# Varying an antibody Fv against a Ner DNA-binding domain

One arginine on the target meets both chains of the starting antibody, forming hydrogen bonds with the heavy chain (HC) while rings from the light chain (LC) rest against it. It belongs to a mostly helical site on a Ner winged helix-turn-helix DNA-binding domain-containing protein from Pseudomonadota. All structures and binding effects described here are computed, and none has been measured.

Target sequence: MRQHQRIKASLQLRGTSLSAIARQLEVRASTVTTVSQGLRRSERIESAIAGALGLAPRDLWPERYQQRTEGEAPQ

Starting Fv: VH: QVQLVQSGAEVKKPGASVKVSCKASGYTFTDTAMHWVRQAPGQGLEWMGYILPLLGLTNYHQNFKDRVTMTRDTSISTAYMELSRLRSDDTAVYYCARQDVRRGYGNHFDPWGQGTTVTVSS VL: DIVMSQSPSSLSASVGDRVTITCKSSQSLYFSFTKKDLLAWYQQKPGKSPKLLIYWASTRESGVPDRFSGSGSGTDFTLTISSLQPEDFATYYCQQTYGPPTFGQGTKLEIK

Here is the predicted structure of the unmutated complex.
Amino acid sequence: MRQHQRIKASLQLRGTSLSAIARQLEVRASTVTTVSQGLRRSERIESAIAGALGLAPRDLWPERYQQRTEGEAPQ
Amino acid sequence: QVQLVQSGAEVKKPGASVKVSCKASGYTFTDTAMHWVRQAPGQGLEWMGYILPLLGLTNYHQNFKDRVTMTRDTSISTAYMELSRLRSDDTAVYYCARQDVRRGYGNHFDPWGQGTTVTVSS
Amino acid sequence: DIVMSQSPSSLSASVGDRVTITCKSSQSLYFSFTKKDLLAWYQQKPGKSPKLLIYWASTRESGVPDRFSGSGSGTDFTLTISSLQPEDFATYYCQQTYGPPTFGQGTKLEIK
């Protein structure tokens, strides 16, 4: 399963959705979808998606956050 | 050390609201979710919802979504849970609990606050 | 909601006994992003908040004695205390976090 489809399914199981995240952040649903698909970068939206899954952003996008992880990783 | 310190006990009448605070220390408050769980006397644990403090995102259990509001103030590392239209069966100890991300994706709760007793009686 | 069925509801035992508490979920708790079962065990003493013992079904939290162990996968999980100590008499809860968090109803462990 592609990561975007896994993200959608897992959010639903946790009682939320990409559209619920978009409404709360007051951004367009298409923007959140595009970030989830990996076609657009937004640290704000990536943090929201990962947080809703109980993950850090580096758990979903390891290539994008390696430098940050070295400097700021908790245990 | 990570510590969650909650506001003191409250006595309320039916129909009122209560707002419980949870002050976090010893970690970066915005890194992970803060959950709220309640426990009625002699009963088990009931999850109410969470807030993601970085952006204020919330997810509430269906049983509470019409009556609960979870907020935070990142400047003082404090989360809040407000429950409105209180009934006698809302009498419980209310806990905040940090979603543990020290090891990535545990989703388990560690630590818990000390609890806030809310008593609703006429 | 994912239902967590915990057994037994209460248990009497003596210091030194081996105790087993089981927890069964209404669906699998295996989370593909982490490859872990999202099942935790907590200990709660009267008037105190719950304390984490085990997470990911079998990983012991730092500072938790070796006599506590967790096992199982998928839907069937077990907490074992290999040799009871006086401080182990408490209520124990399993918890899933695969979906909206839910807890087992608890197991009260009493001194015989």

Numbering runs sequentially along each chain and follows no antibody scheme. Antibody residues carry the label HC or LC, and unlabelled residues, such as that arginine, R14, are the target's. Each mutant is compared with the working design, the best one up to that point.

## HC Q99H and HC Y105E

Together, HC Q99H and HC Y105E in CDR-H3 are predicted to be neutral. The glutamine only skims G51 and G54, whereas histidine sits against G54 and hydrogen bonds to its backbone. Meanwhile, glutamate gives up the tyrosine's packing with L55 and D59. A gain may be cancelling a loss, or neither may matter much. The starting Fv remains the working design.

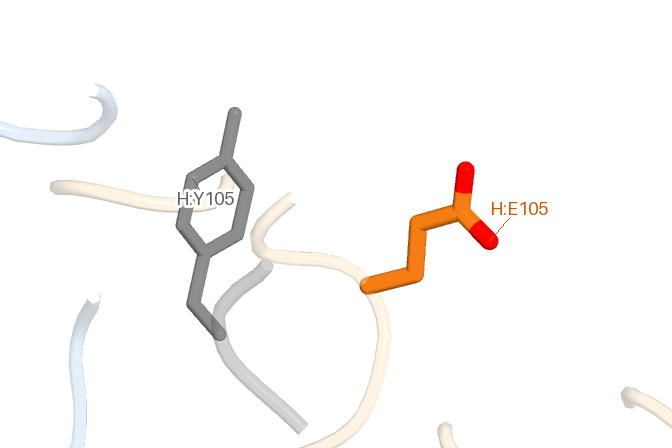
HC Y105E, with the old binder laid onto the new pose, the old side chain gray and the new one orange; target residues, blue in close-ups, are too distant to be drawn here. Here and below, any dashes link polar atoms that lie close in one sampled model; some don't hold up in repeat predictions, and the text doesn't count them.

## HC V101L and LC K36R

Predicted affinity is higher with HC V101L in CDR-H3 and LC K36R in CDR-L1. Neither position holds a steady contact with the target before or after, so the contacts offer no explanation. Both substitutions preserve the side chain's character and might act through loop shape, but their contributions cannot be separated. Both enter the working design.

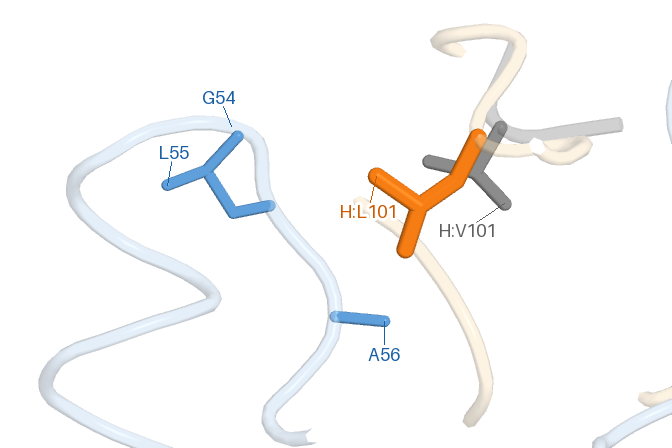
HC V101L, shown with target G54, L55 and A56.

## HC R102Y and LC G99W

Combining HC R102Y in CDR-H3 with LC G99W in CDR-L3 is predicted to be highly damaging. Beforehand, the arginine has no lasting target contact and the glycine just brushes L13 and R14. The mutant cannot be placed reliably on the target, so its contacts are unknown. Tryptophan may be too bulky for the glycine's place, although either substitution could be responsible. Neither is kept.

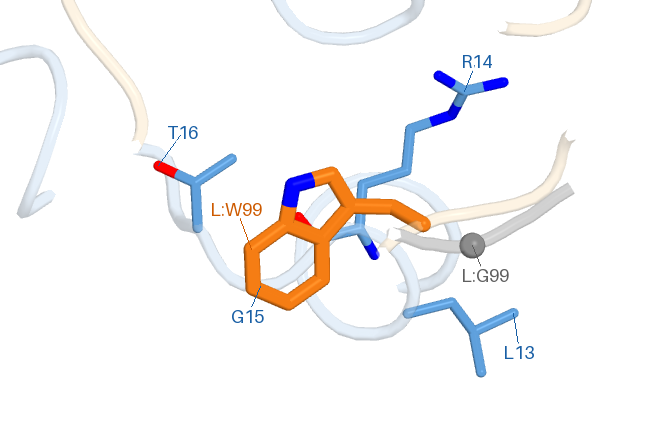
LC G99W, with the mutant laid onto the earlier design's pose beside target L13, R14, G15 and T16.

## LC Y98E

With LC Y98E in CDR-L3, predicted binding is much stronger. Tyrosine and glutamate both lie against L13, so that contact does not account for the difference. A plausible inference is electrostatic: glutamate brings a negative charge near the positive R14, and opposite charges can attract even without a persistent salt bridge. The working design takes the glutamate.

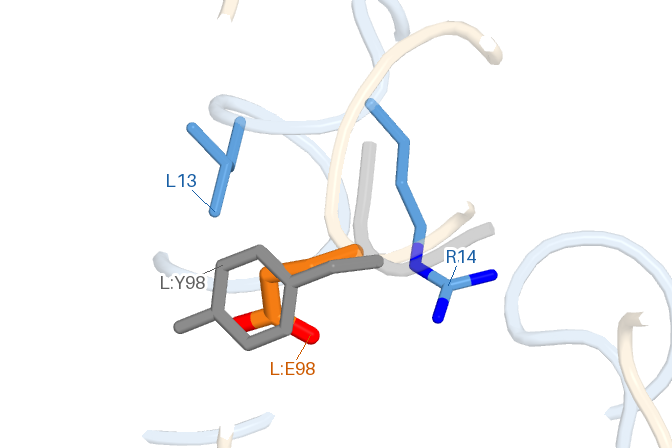
LC Y98E next to target L13 and R14.

## HC N59D

The CDR-H2 substitution HC N59D is predicted to destabilize the complex severely. Asparagine hydrogen bonds to the backbone of R14, while aspartate makes only glancing contact with R14, G15 and T16. The two are similar in shape, but only asparagine has an amide that can donate a hydrogen bond to a backbone carbonyl. That probably matters more here than a negative charge near the arginine. Asparagine stays.

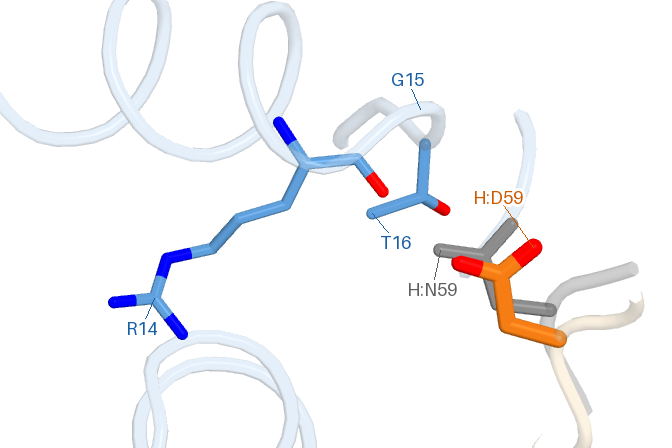
HC N59D alongside target R14, G15 and T16.

## LC E98Y and LC G99A

Predicted affinity is far lower when CDR-L3 carries LC E98Y and LC G99A. The contacts hardly change: LC position 98 still leans on L13, and LC position 99 still grazes L13 and R14. Restoring tyrosine undoes the large gain from LC Y98E, which could explain the whole result and leaves the alanine's effect unknown. The pair is set aside.

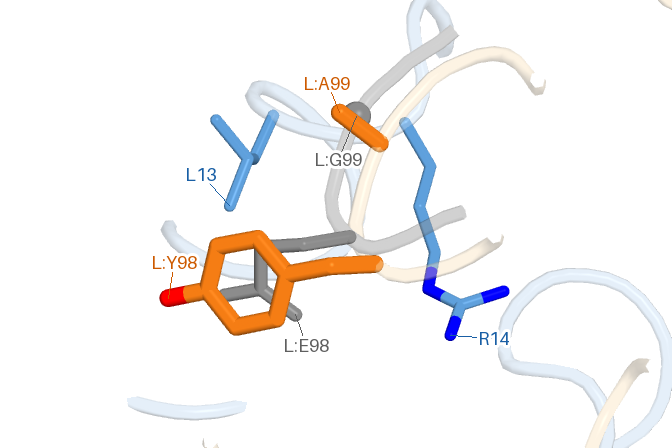
LC E98Y and LC G99A with target L13 and R14.

## LC L38Q

In CDR-L1, LC L38Q is predicted to be tolerated, with no clear gain. Leucine only just reaches R14, and glutamine has no steady partner on the target. Elsewhere, HC Y105 gains packing with D59 and LC F33 with Q3. So marginal a leucine contact seems to cost little when lost. The working design is unchanged.

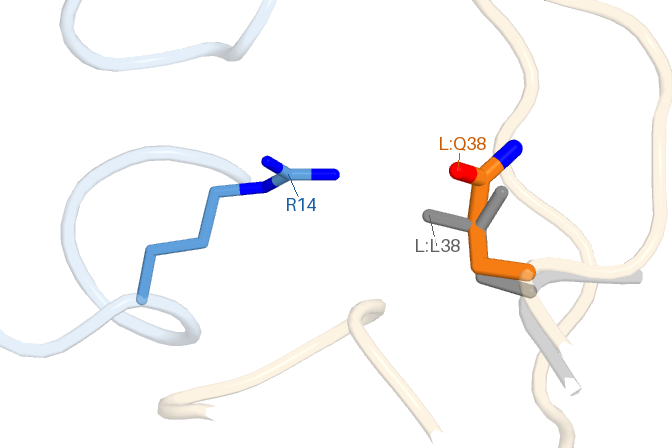
LC L38Q near target R14.

## LC F33N

Predicted binding becomes much weaker with LC F33N in CDR-L1. Phenylalanine covers a largely nonpolar patch formed by R6, I7, L53, L55 and L60. Asparagine trades all of this for a hydrogen bond to Q3, while LC E98 gains a salt bridge with R14. The new polar interactions apparently cannot repay the loss of buried hydrophobic surface, and phenylalanine is retained.

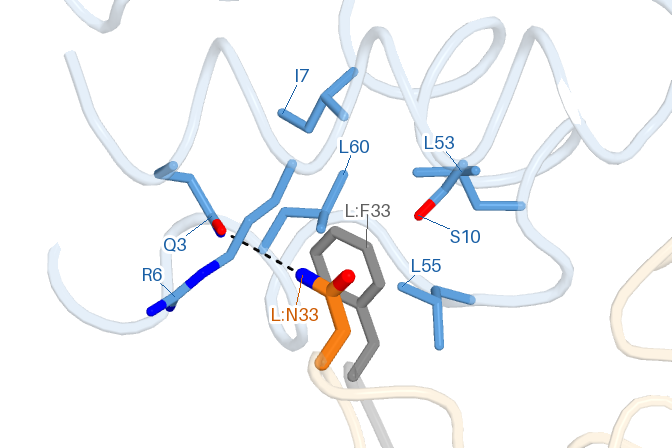
LC F33N among target Q3, R6, I7, S10, L53, L55 and L60.

## LC F33I

At the same position, LC F33I leaves predicted affinity about the same. Isoleucine keeps the packing with R6 and L60 but not the rest of the patch. LC S32 loses a hydrogen bond to R6, while LC E98 gains a salt bridge and a backbone hydrogen bond with R14. Set beside the asparagine mutant, this suggests that hydrophobic character matters more here than an aromatic ring. The working design keeps phenylalanine.

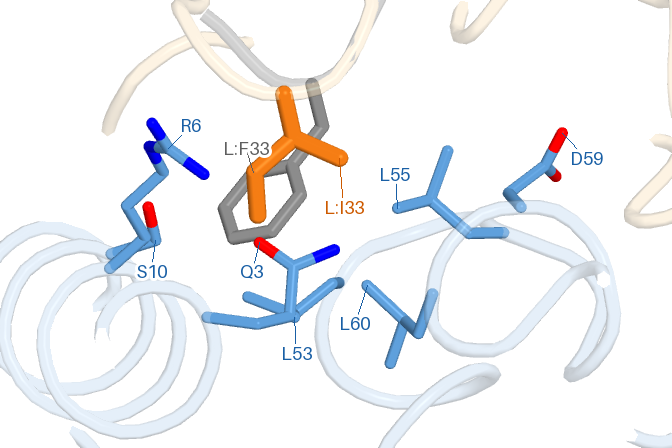
LC F33I with target Q3, R6, S10, L53, L55, D59 and L60.

## HC Y105G and LC E98Y

The mutant pairing HC Y105G in CDR-H3 with LC E98Y in CDR-L3 is predicted to be deleterious. In the working design HC Y105 merely skims G54, L55 and D59, and glycine still skims the first two. The LC tyrosine stays against L13 and adds a backbone hydrogen bond to R14, but LC F31 loses its packing with R14. Given the earlier comparison at LC position 98, the missing glutamate is the likelier cause. Neither substitution is adopted.

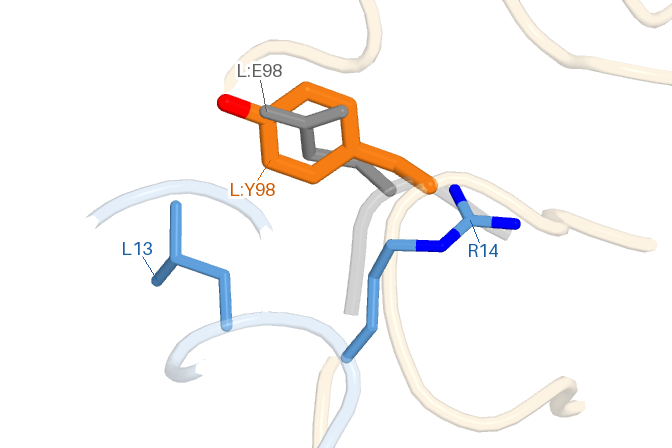
LC E98Y beside target L13 and R14.

## HC L57N

HC L57N, in CDR-H2, lowers predicted affinity. Leucine nestles against the helical residues Q24, L25 and A48, whereas asparagine reaches only Q24. The neighbouring HC T58 also loses a hydrogen bond to Q24. Leucine thus seems both to cover nonpolar surface and to help position its neighbour, and it remains in place.

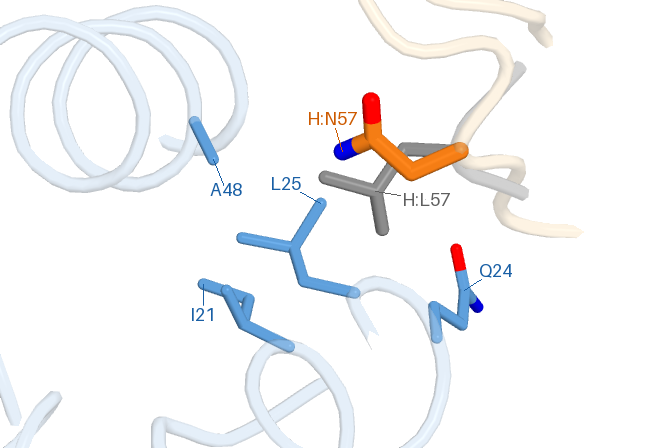
HC L57N facing target I21, Q24, L25 and A48.

## HC G104R

Placing HC G104R in CDR-H3 is predicted to be neutral. Glycine lightly touches L55, A56 and D59, and arginine finds no stable contact, though HC L55 gains packing with A48. The long side chain probably remains in solvent, where it neither helps nor hinders. It is not carried forward.

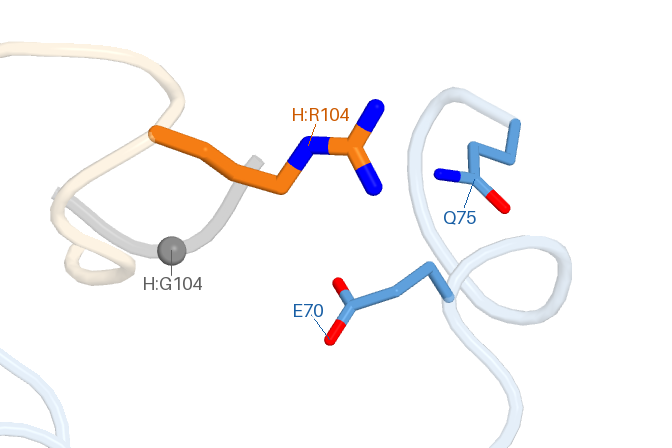
HC G104R, with the old binder laid onto the new pose and target E70 and Q75 drawn.

## HC G56D and LC E98A

Predicted binding is weaker for HC G56D in CDR-H2 combined with LC E98A in CDR-L3. Aspartate, like the glycine before it, only grazes Q24. Alanine replaces the glutamate's packing against L13 with faint contact to L13 and R14. LC F31 also loses its hold on R14, while HC L55 picks up A48. The result fits a preference for glutamate at LC position 98, but a cost from replacing the flexible glycine cannot be excluded. Both substitutions are dropped.

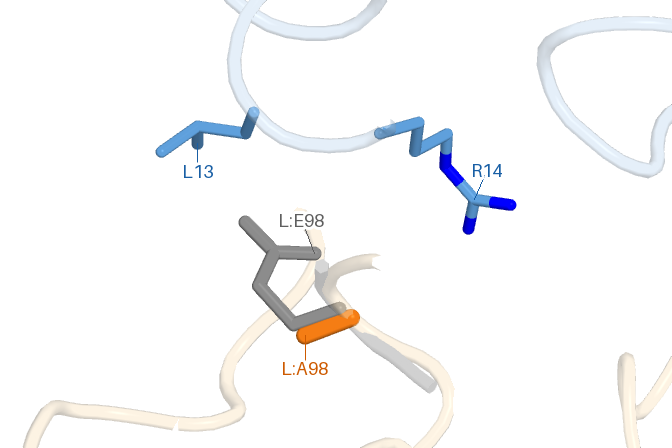
LC E98A close to target L13 and R14.

## LC F31W

Enlarging a CDR-L1 ring through LC F31W is predicted to destabilize the complex. Phenylalanine rests on R14 and L55. Tryptophan keeps those partners, extends to S10 and L53, and hydrogen bonds to S10. However, LC S32 loses a hydrogen bond to R6 and LC F33 loses its packing with I7. The larger ring may win its own contacts by displacing the rest of the loop, which is why a substitution's neighbours deserve inspection too. Phenylalanine stays.

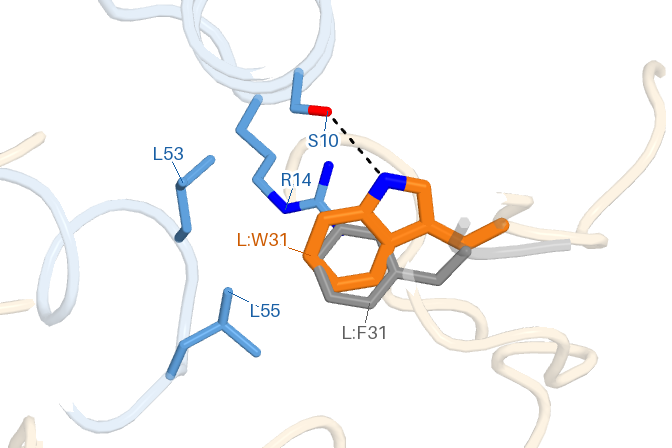
LC F31W against target S10, R14, L53 and L55.

## LC P100A

LC P100A, in CDR-L3, is predicted to be beneficial. Alanine preserves the proline's packing with R14 and adds a hydrogen bond between its own backbone and that of L13. LC E98 also gains a backbone hydrogen bond to R14. Proline has no backbone NH, so replacing it probably supplies a missing donor and lets the loop settle against the target. Alanine joins the working design.

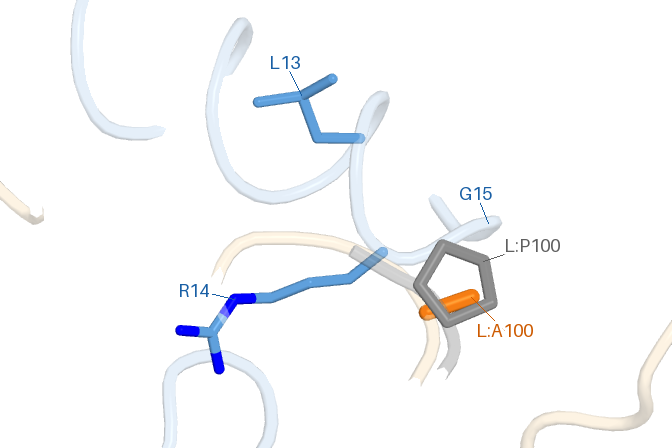
LC P100A with target L13, R14 and G15.

## HC L52F and LC F31V

With HC L52F in CDR-H2 and LC F31V in CDR-L1, predicted affinity is much lower. The HC leucine fits against G51, but phenylalanine only brushes S47. On the LC, valine loses the ring's contacts with R14 and L55. Further losses are the packing of HC L55 with R44 and the backbone hydrogen bond of LC S32 to R6. Too much bulk at one position, too little at the other, or both could be responsible. Neither substitution is retained.

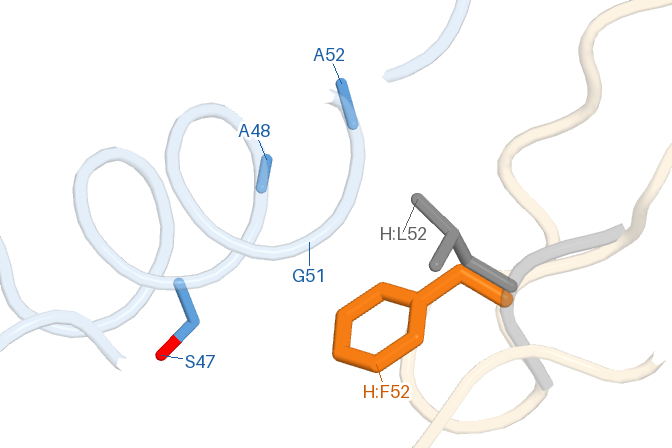
HC L52F near target S47, A48, G51 and A52.

## HC L57Y

The CDR-H2 mutant HC L57Y is predicted to be damaging. Tyrosine hydrogen bonds to T16 and lies against I21 and Q24, but gives up the leucine's contacts with L25 and A48. Asparagine loses the same partners, which suggests that fitting this nonpolar spot counts for more than added size or polarity. Leucine is kept.

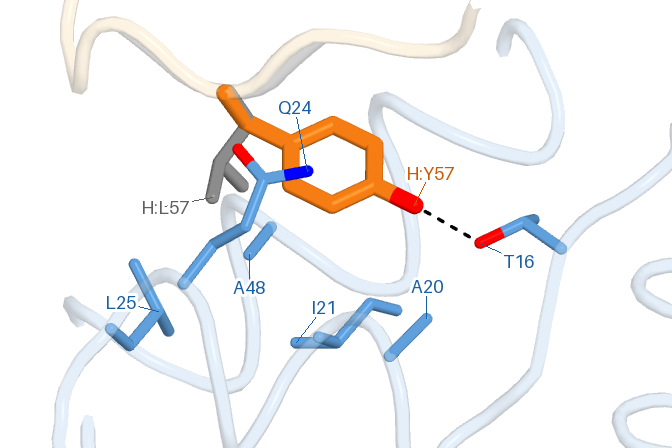
HC L57Y amid target T16, A20, I21, Q24, L25 and A48.

## The design with HC V101L, LC K36R, LC Y98E and LC P100A

The best design overall carries HC V101L, LC K36R, LC Y98E and LC P100A. Its predicted binding is much stronger than that of the starting Fv, and its interface is modelled with confidence.

Final Fv: VH: QVQLVQSGAEVKKPGASVKVSCKASGYTFTDTAMHWVRQAPGQGLEWMGYILPLLGLTNYHQNFKDRVTMTRDTSISTAYMELSRLRSDDTAVYYCARQDLRRGYGNHFDPWGQGTTVTVSS VL: DIVMSQSPSSLSASVGDRVTITCKSSQSLYFSFTKRDLLAWYQQKPGKSPKLLIYWASTRESGVPDRFSGSGSGTDFTLTISSLQPEDFATYYCQQTEGAPTFGQGTKLEIK

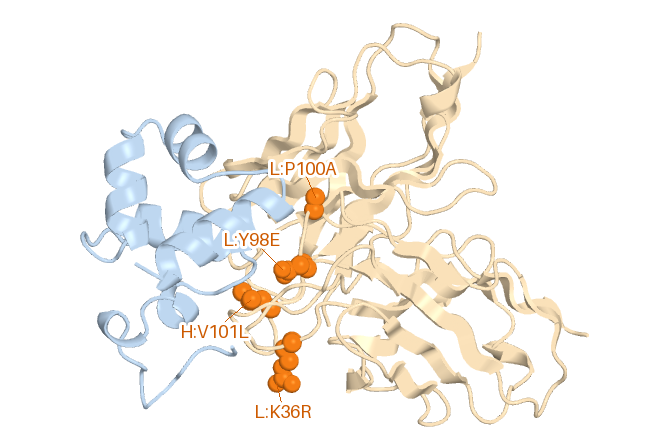
The whole final complex, with the target pale blue, the binder pale orange and the side chains that differ from the start as orange spheres.

## What this target wants from a binder

Around L13 and R14, the predictions favor glutamate at LC position 98, probably for its charge, and alanine over proline at LC position 100, probably for its backbone NH. HC position 59 does far better with asparagine, a hydrogen-bond donor, than with aspartate. The ring of LC F31 and a backbone hydrogen bond from LC T97 complete the setting of R14.

The flanking patches favor hydrophobic side chains of suitable size. Phenylalanine or isoleucine at LC position 33 suits the surface around R6 and L60, with LC S32 hydrogen bonding alongside. Leucine at HC position 57 suits Q24, L25 and A48, while HC L52, HC L55 and HC T58 extend the CDR-H2 contact. The tested substitutions at LC position 38 and HC position 104, both only marginally in contact, make little predicted difference.

The predictions argue against polar replacements on the hydrophobic patches, losing LC E98, and larger rings at LC position 31 or HC position 57, even when these add a hydrogen bond. Extra bulk at LC G99 or HC L52 is also suspect, though that evidence comes only from paired substitutions.